Biochemist: The target is the ribonuclease P protein component from Betaproteobacteria: MNSARISELLKTRPKTSLYWGLYSVGAQEGAKPDLGIAVAKKLAKRAVDRNRLKRMIRAMIWTAQATTLNSDVVVKLKKPVGRNTRGRLRKKEKELLRSQIQGLI

The starting nanobody, numbered sequentially along its chain, is: DVQLVESGGGLVQAGGSLRLSCAASGFTFSDAYMYWGRQAPGKGREWVSFISPLGTRTAYASSVKGRFTISRDNAKNTLYLQMNNLKPEDTALYYCAKQEGNFPFMTDLSWGQGTQVTVSS

Folding the sequences together gives this model.
Amino acid sequence: MNSARISELLKTRPKTSLYWGLYSVGAQEGAKPDLGIAVAKKLAKRAVDRNRLKRMIRAMIWTAQATTLNSDVVVKLKKPVGRNTRGRLRKKEKELLRSQIQGLI
Amino acid sequence: DVQLVESGGGLVQAGGSLRLSCAASGFTFSDAYMYWGRQAPGKGREWVSFISPLGTRTAYASSVKGRFTISRDNAKNTLYLQMNNLKPEDTALYYCAKQEGNFPFMTDLSWGQGTQVTVSS
């Protein structure tokens, strides 16, 4: 999903948890539904951790969204990860972040 | 008030067919994204199929693709699921659902009461 479409979805009312915002609108006419992921560098400083979160989000959303071929979705990280681990995303924290997305879908 | 009433379930032998119906009321059916879901004993509810308001887009879970067909009759406010080549693992309570708002997730659907499908080997 391009940045302009992500910005457009971010203007809509989200469904939220402590760490996540979910945004959804109808897919654009003539286009396949798409997934945007906003994991800001200031919130997840290590590239490897941003990629791990993005992979987790894609797997969860596309699996849950087999029924959602009609909507574009954006998932946004709202809070810093790795606060108690010097900016590193550990397995236990990742499982917490996963459970928060799972509760919204 | 949204009402979704499923029917057409029953006991059938493996390899058989069933057609489920869902009578809808309390909303503009032709504007709604509609779903079938199912829940096997001791398992969580899973989606089965999806159909767009005009019936031009459909999707299926991989476990049922090629065997199940979703359809709708907007003049009769009715959703259908044709189930062919049924297998024992298709045994479940089958639910009709309507999408609420813009969110397309299982937690955002309004569900009917379900109709039981039991497939014997």

Structural biologist: Every structure and binding effect we discuss is a computational prediction, not a measurement.

Biochemist: How does F105I+T107F affect the binder's recognition of the target?

Structural biologist: Predicted recognition suffers badly. The binder's F105, in CDR3, lies against target L22, I61, Q65, V73 and I105, a mostly hydrophobic patch, while its T107 hydrogen-bonds to the backbone of target L104. The variant has no reliable placement, and I can't separate the two mutations' effects.

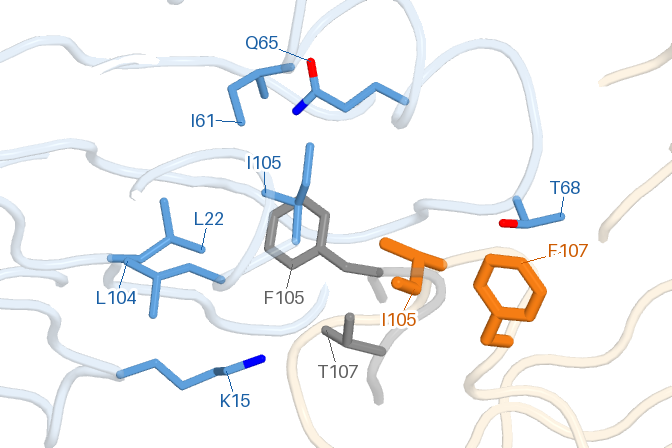
F105I+T107F, with old side chains gray and new ones orange, near target L22, I61, L104 and I105 in blue. Throughout, dashed lines are the polar contacts of just the one model drawn; the description keeps to bonds found in a majority of the models.

Biochemist: Is A59H+M106L an upgrade over the starting baseline?

Structural biologist: No, it's predicted to be a sideways move. Binder A59 touches target L69, and binder M106 pairs backbone to backbone with target I105. Neither replacement keeps a steady contact, so the contacts don't explain why so little changes.

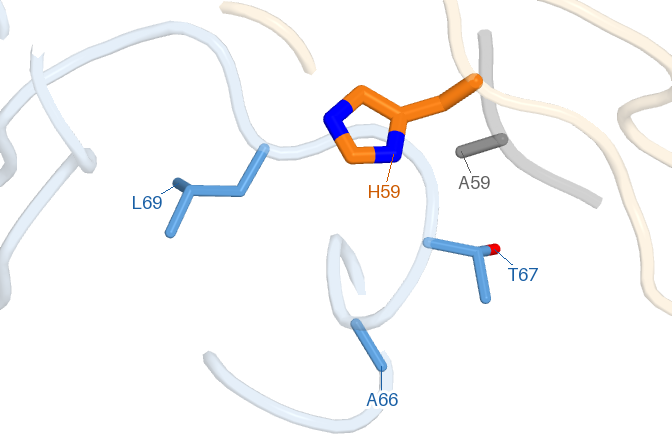
A59H beside target A66, T67 and L69.

Biochemist: Does T107K+D108Q reduce binding?

Structural biologist: No, it increases predicted binding and becomes the baseline. The new K107 hydrogen-bonds to the backbone of target Q102 and lies along G103, L104 and I105. Binder position 108 gives up a salt bridge to target K15, but glutamine still touches that lysine and takes over threonine's bond to the L104 backbone. Binder F50 also shifts from target N70 to T68. Broader coverage of the target's C-terminal end may outweigh the lost charge pair.

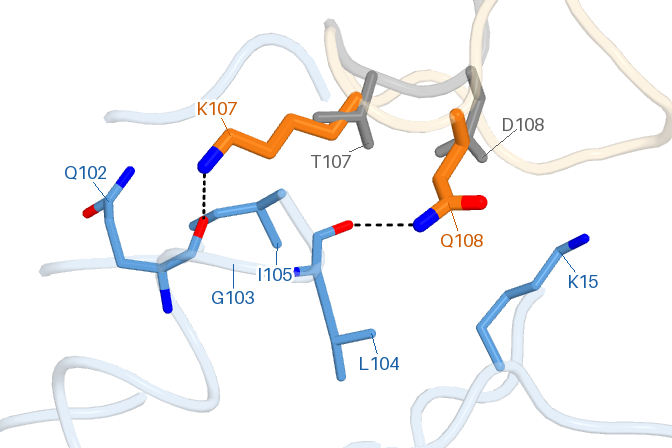
T107K+D108Q with target K15 and Q102 through I105.

Biochemist: Could you help me understand what P104E does to recognition?

Structural biologist: Modelled recognition suffers greatly. The binder's P104 rests on target L69 and S71, and with glutamate no convincing complex emerges. Proline restricts the backbone, so it may hold CDR3 in shape between the two flanking phenylalanines.

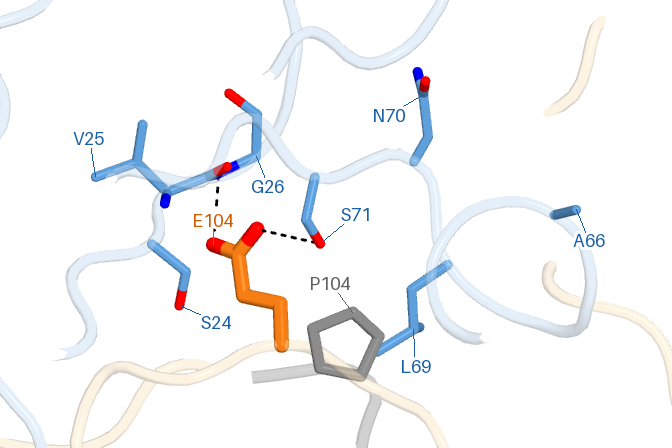
P104E near target S24, L69, N70 and S71.

Biochemist: Is P104L an upgrade?

Structural biologist: No, it's a steep predicted downgrade, again without a dependable pose. Leucine could in principle offer target L69 a hydrophobic partner, so glutamate's charge is probably not the whole story. Both results suggest that proline's compact ring matters.

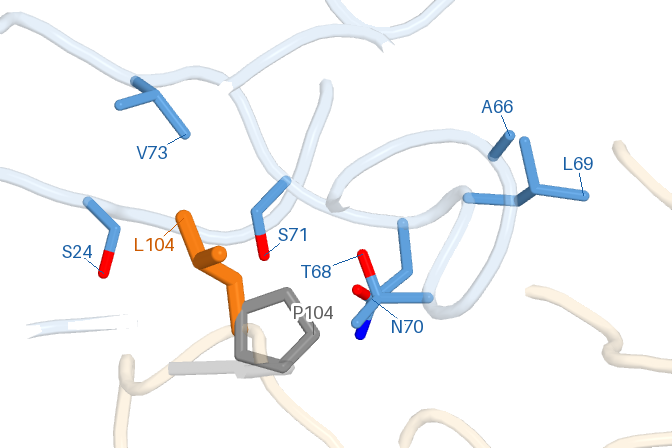
P104L near target L69, S71 and V73.

Biochemist: Does Y33R+F105Y weaken binding?

Structural biologist: Yes, computed binding falls sharply, and the binder's position becomes uncertain. Its Y33, in CDR1, touches and hydrogen-bonds to target N70, while its F105 sits among target L22, I61, A64, V73 and I105. Burying a hydroxyl there could be costly, but so could exchanging the CDR1 ring for a flexible, charged arginine.

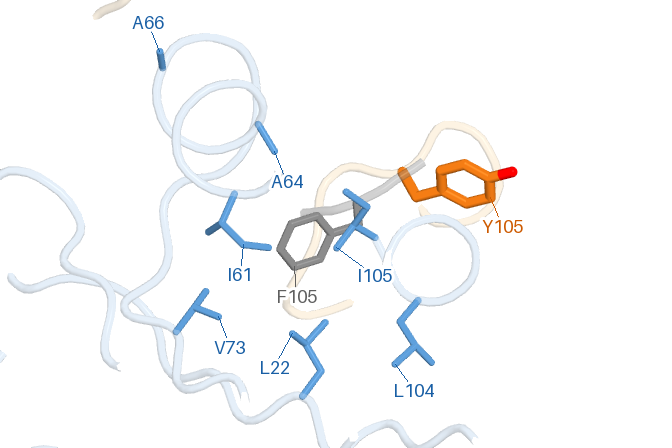
F105Y among target L22, I61, A64, V73 and I105.

Biochemist: What is the effect of F50T on recognition?

Structural biologist: Predicted recognition improves, and F50T joins the baseline. The binder's F50, in CDR2, leans on target T68, whereas threonine makes no consistent contact. That loss doesn't explain the gain, though a smaller residue may let this face of the binder settle more comfortably.

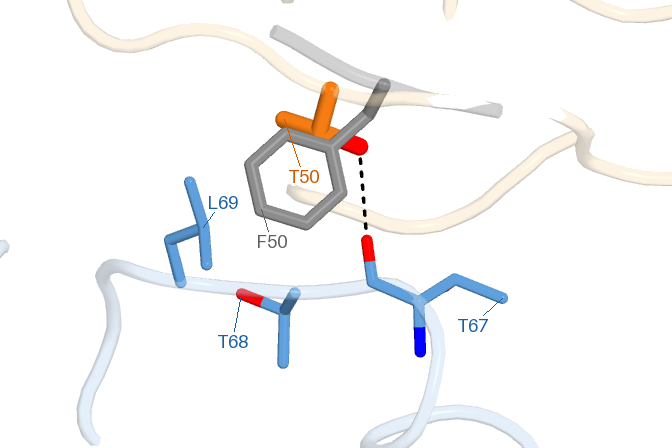
F50T beside target T67, T68 and L69.

Biochemist: Is R57Q+A59H an upgrade over that baseline?

Structural biologist: Yes, it's a predicted upgrade, and both mutations carry forward. In CDR2, R57 only grazes target L69 and A59 now has no steady partner. Afterwards Q57 has none either, but H59 rests against target T68. Binder N102 also gains contact with target S24, while binder P104 loses target S71. The histidine contact may help, although A59H brings no gain in its earlier pairing with M106L, so I can't credit it alone.

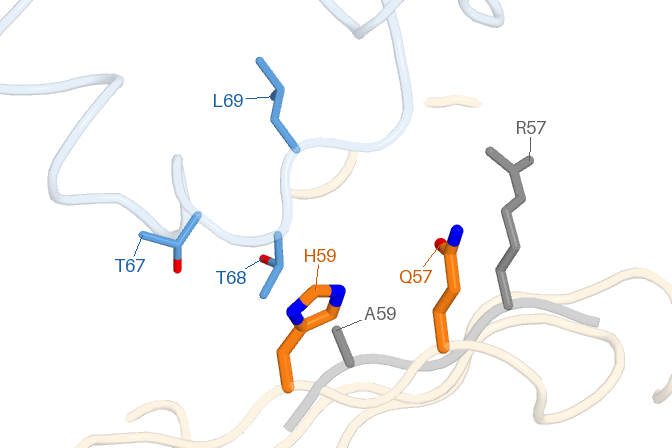
R57Q+A59H beside target T67, T68 and L69.

Biochemist: Does T50V+F105I reduce binding?

Structural biologist: Yes, expected binding drops a long way, with no trustworthy pose. Binder T50 merely brushes target T68, whereas binder F105 engages target L22, I61, V73 and I105. Both variants containing F105I fare badly, hinting that branched isoleucine can't replace the flat ring, though neither tests it alone.

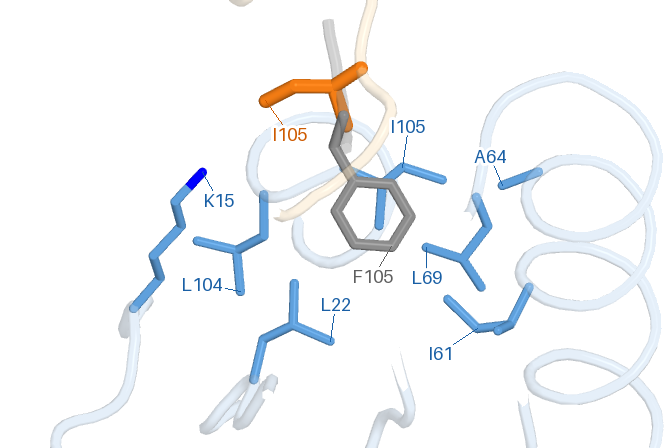
F105I among target L22, I61, A64 and I105.

Biochemist: I wonder how Y33N+Q108D affects recognition.

Structural biologist: It suffers heavily in the prediction. The new N33 hydrogen-bonds to target N70 where the ring previously lies, and D108 restores the salt bridge to target K15 at the expense of the L104 backbone bond. Binder Q99 loses its hydrogen bond to target N70, and binder M106 its backbone pairing with target I105. New contacts, including binder T56 with target E29, apparently don't compensate.

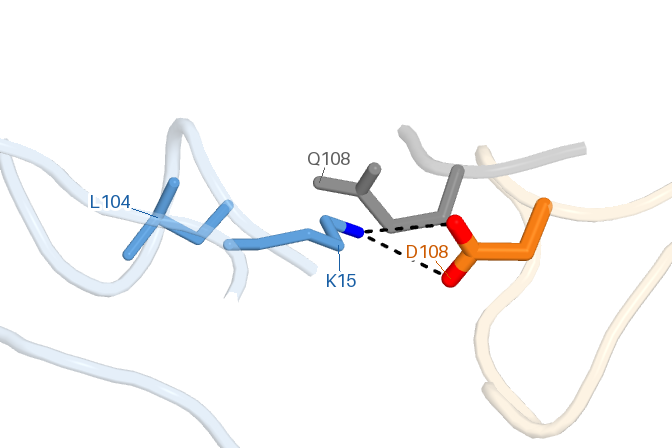
Q108D with target K15 and L104.

Biochemist: Is Y35T+N102F a step up for binding?

Structural biologist: No, it's a large predicted step down, leaving no well-defined complex. Binder N102 makes backbone hydrogen bonds with target S24 and S71 and sits against S24 and V25. A bulky phenylalanine may not fit that close, polar spot. Binder Y35 only skims target N70, but its replacement could also contribute.

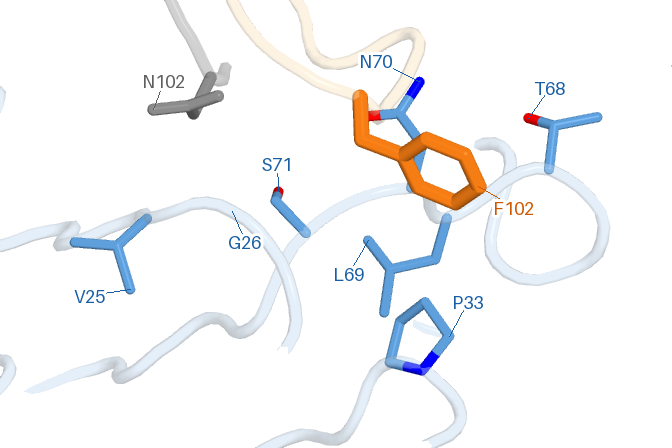
N102F, laid onto the baseline's pose, near target V25, G26, N70 and S71.

Biochemist: Does K107D reduce binding?

Structural biologist: Yes, it greatly reduces predicted binding. The binder's K107 runs along target G103, L104 and I105, and the aspartate variant can't be placed with confidence. Aspartate is probably too short to cover that stretch, and its negative charge may be unwelcome near the backbone carbonyls at a helix end.

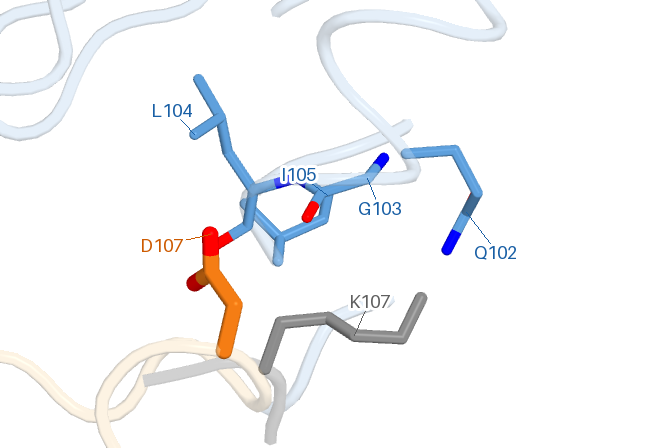
K107D, laid onto the baseline's pose, beside target Q102 through I105.

Biochemist: How well does the binder recognise the target with Y33N+H59A?

Structural biologist: Far less well, by prediction. Binder N33 again hydrogen-bonds to target N70, while A59 trades histidine's contact with target T68 for glancing ones with A66 and L69. A few contacts appear elsewhere, but binder Q99 again loses target N70. Both Y33N variants share that loss, so asparagine may compete for the same partner, though neither isolates it.

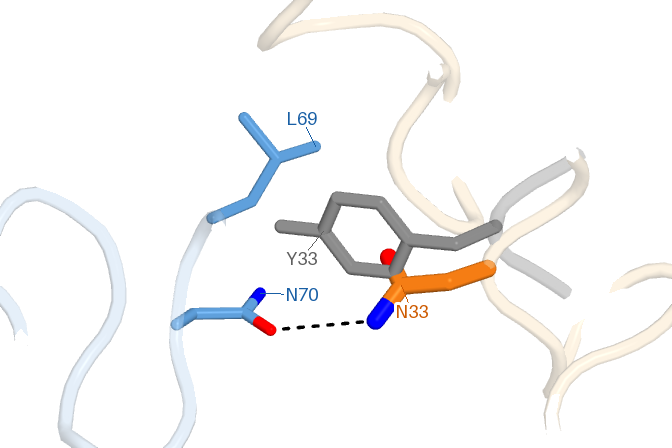
Y33N beside target L69 and N70.

Biochemist: Is M106P+K107S an upgrade?

Structural biologist: No, it's a major computed downgrade. Proline has no backbone NH to donate, and binder position 106 loses its hydrogen bond with target I105. The new S107 bonds to the backbone of target L104 and I105 but lacks lysine's extended packing. Binder Y35 gains a bond to target N70 too, so extra hydrogen bonds alone seem insufficient.

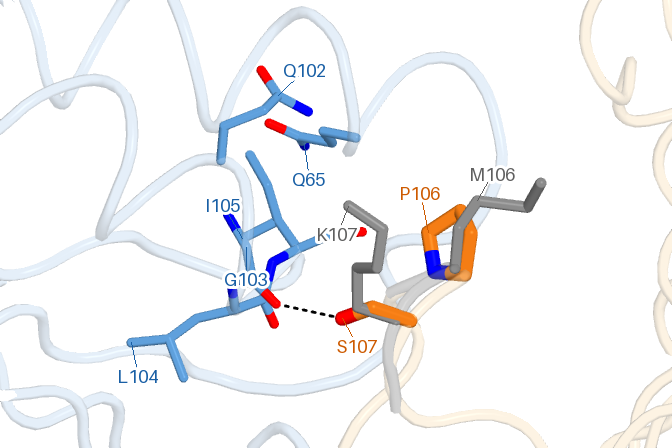
M106P+K107S near target Q65 and Q102 through I105.

Biochemist: Does Y35D weaken binding?

Structural biologist: Yes, modelled binding weakens severely, and no credible pose remains. Binder Y35 hardly reaches target N70, so direct contact doesn't account for this. The ring may support the binder's own loops, a job that a small, charged aspartate would do poorly.

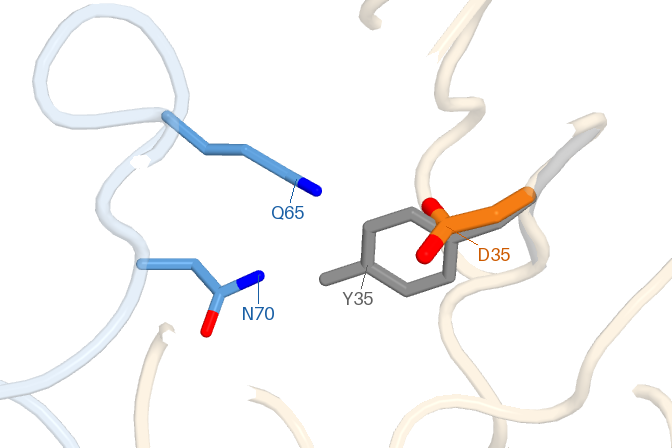
Y35D, laid onto the baseline's pose, near target Q65 and N70.

Biochemist: What happens to recognition with Y33S+P104S?

Structural biologist: Predicted recognition suffers greatly, and the pose is unresolved. In the baseline, binder Y33 covers target N70 and binder P104 meets target L69. Serines offer less surface and would probably loosen CDR3. That fits the other proline replacements, although either mutation could be responsible.

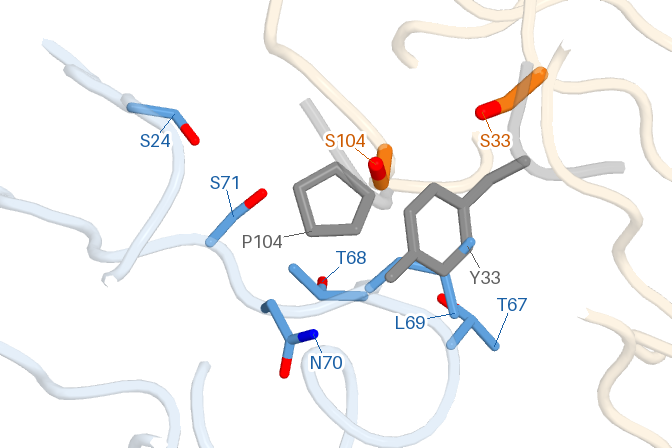
Y33S+P104S near target L69, N70 and S71.

Biochemist: Is F103M+Q108A an upgrade over the baseline?

Structural biologist: No, it's a large predicted downgrade, with no reliable arrangement. Binder F103 spans target K15, L22, Y23 and S24, a surface that flexible methionine may cover less well. Alanine also removes the binder's Q108 amide, which bonds to the backbone of target L104. Both original residues touch target K15, so the damage may be shared.

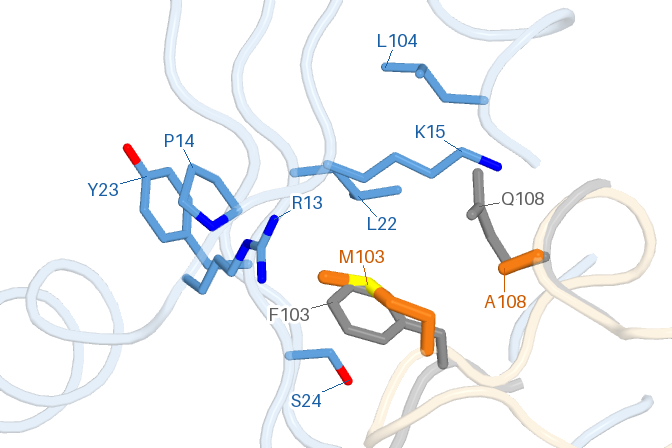
F103M+Q108A with target K15, L22, Y23, S24 and L104.

Biochemist: Does Q99S reduce binding?

Structural biologist: Yes, it's expected to reduce it sharply. The binder's Q99, in CDR3, hydrogen-bonds to target N70, while serine makes no lasting contact, presumably because it is too short. Binder K107 also loses touch with target L104. This single mutation supports the idea that losing the same bond hurts the Y33N variants.

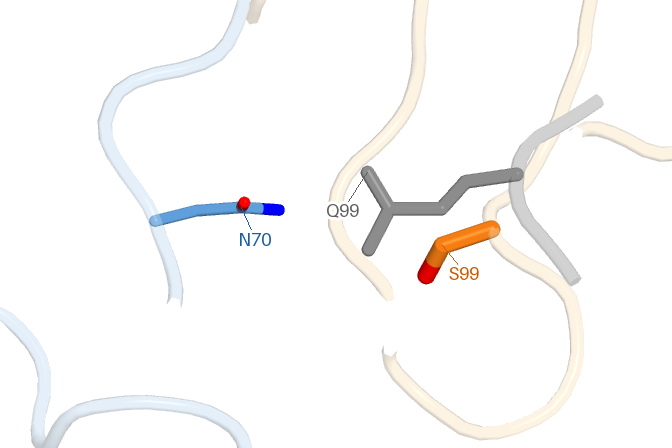
Q99S beside target N70.

Biochemist: Could you explain the effect of Y35S+Q108V on recognition?

Structural biologist: Computed recognition suffers badly, with no clear placement on the target. Valine's side chain can't reproduce the bond from binder Q108 to target L104, and serine removes the binder's Y35 ring near target N70. Lost bonding and lost loop support are both plausible causes.

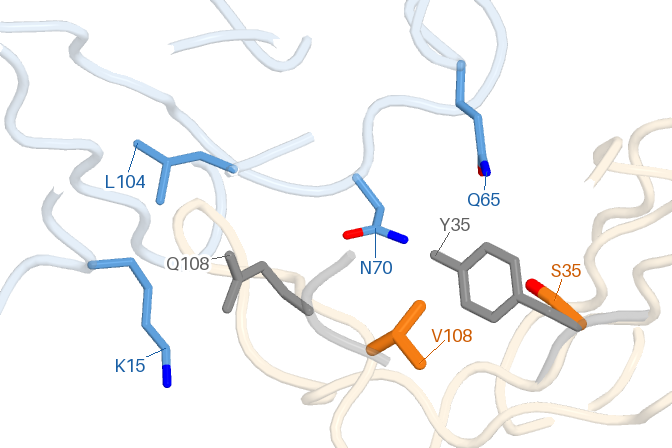
Y35S+Q108V, laid onto the baseline's pose, near target K15, Q65, N70 and L104.

Biochemist: Which design comes out best overall?

Structural biologist: The one carrying F50T+R57Q+A59H+T107K+D108Q. It is predicted to be far better than the start, with moderate confidence in its interface. Its sequence is: DVQLVESGGGLVQAGGSLRLSCAASGFTFSDAYMYWGRQAPGKGREWVSTISPLGTQTHYASSVKGRFTISRDNAKNTLYLQMNNLKPEDTALYYCAKQEGNFPFMKQLSWGQGTQVTVSS

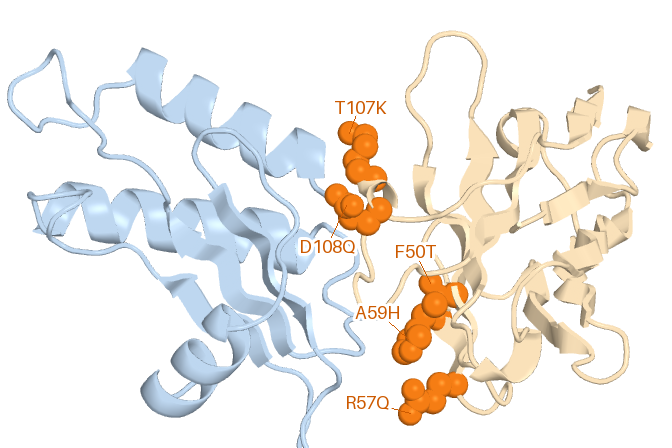
The whole final complex, with the target pale blue, the binder pale orange and the side chains that differ from the start as orange spheres.

Biochemist: So what does this target want from a binder?

Structural biologist: The predictions favor an interface carried mainly by CDR3. They favor phenylalanine at binder position 103, across target K15 and L22 through S24, and at 105, on the hydrophobic patch of target L22, I61, V73 and I105. A rigid P104 lies between the rings, with a small, polar N102 just before them. Along the target's C-terminal end, they favor a binder backbone able to hydrogen-bond at 106, followed by the long side chains of K107 and Q108.

Around target N70, the preferred binder keeps aromatic Y33 and Y35, with Q99 long enough to form its hydrogen bond. Near target T68, it has threonine rather than phenylalanine at 50, and H59 together with Q57.

The clearest things to avoid in the binder, from single mutations, are glutamate or leucine at 104, aspartate at 35 or 107, and serine at 99. Paired mutations also caution against replacing the rings at 33, 103 and 105, and against accepting a new salt bridge or hydrogen bond without checking what it displaces.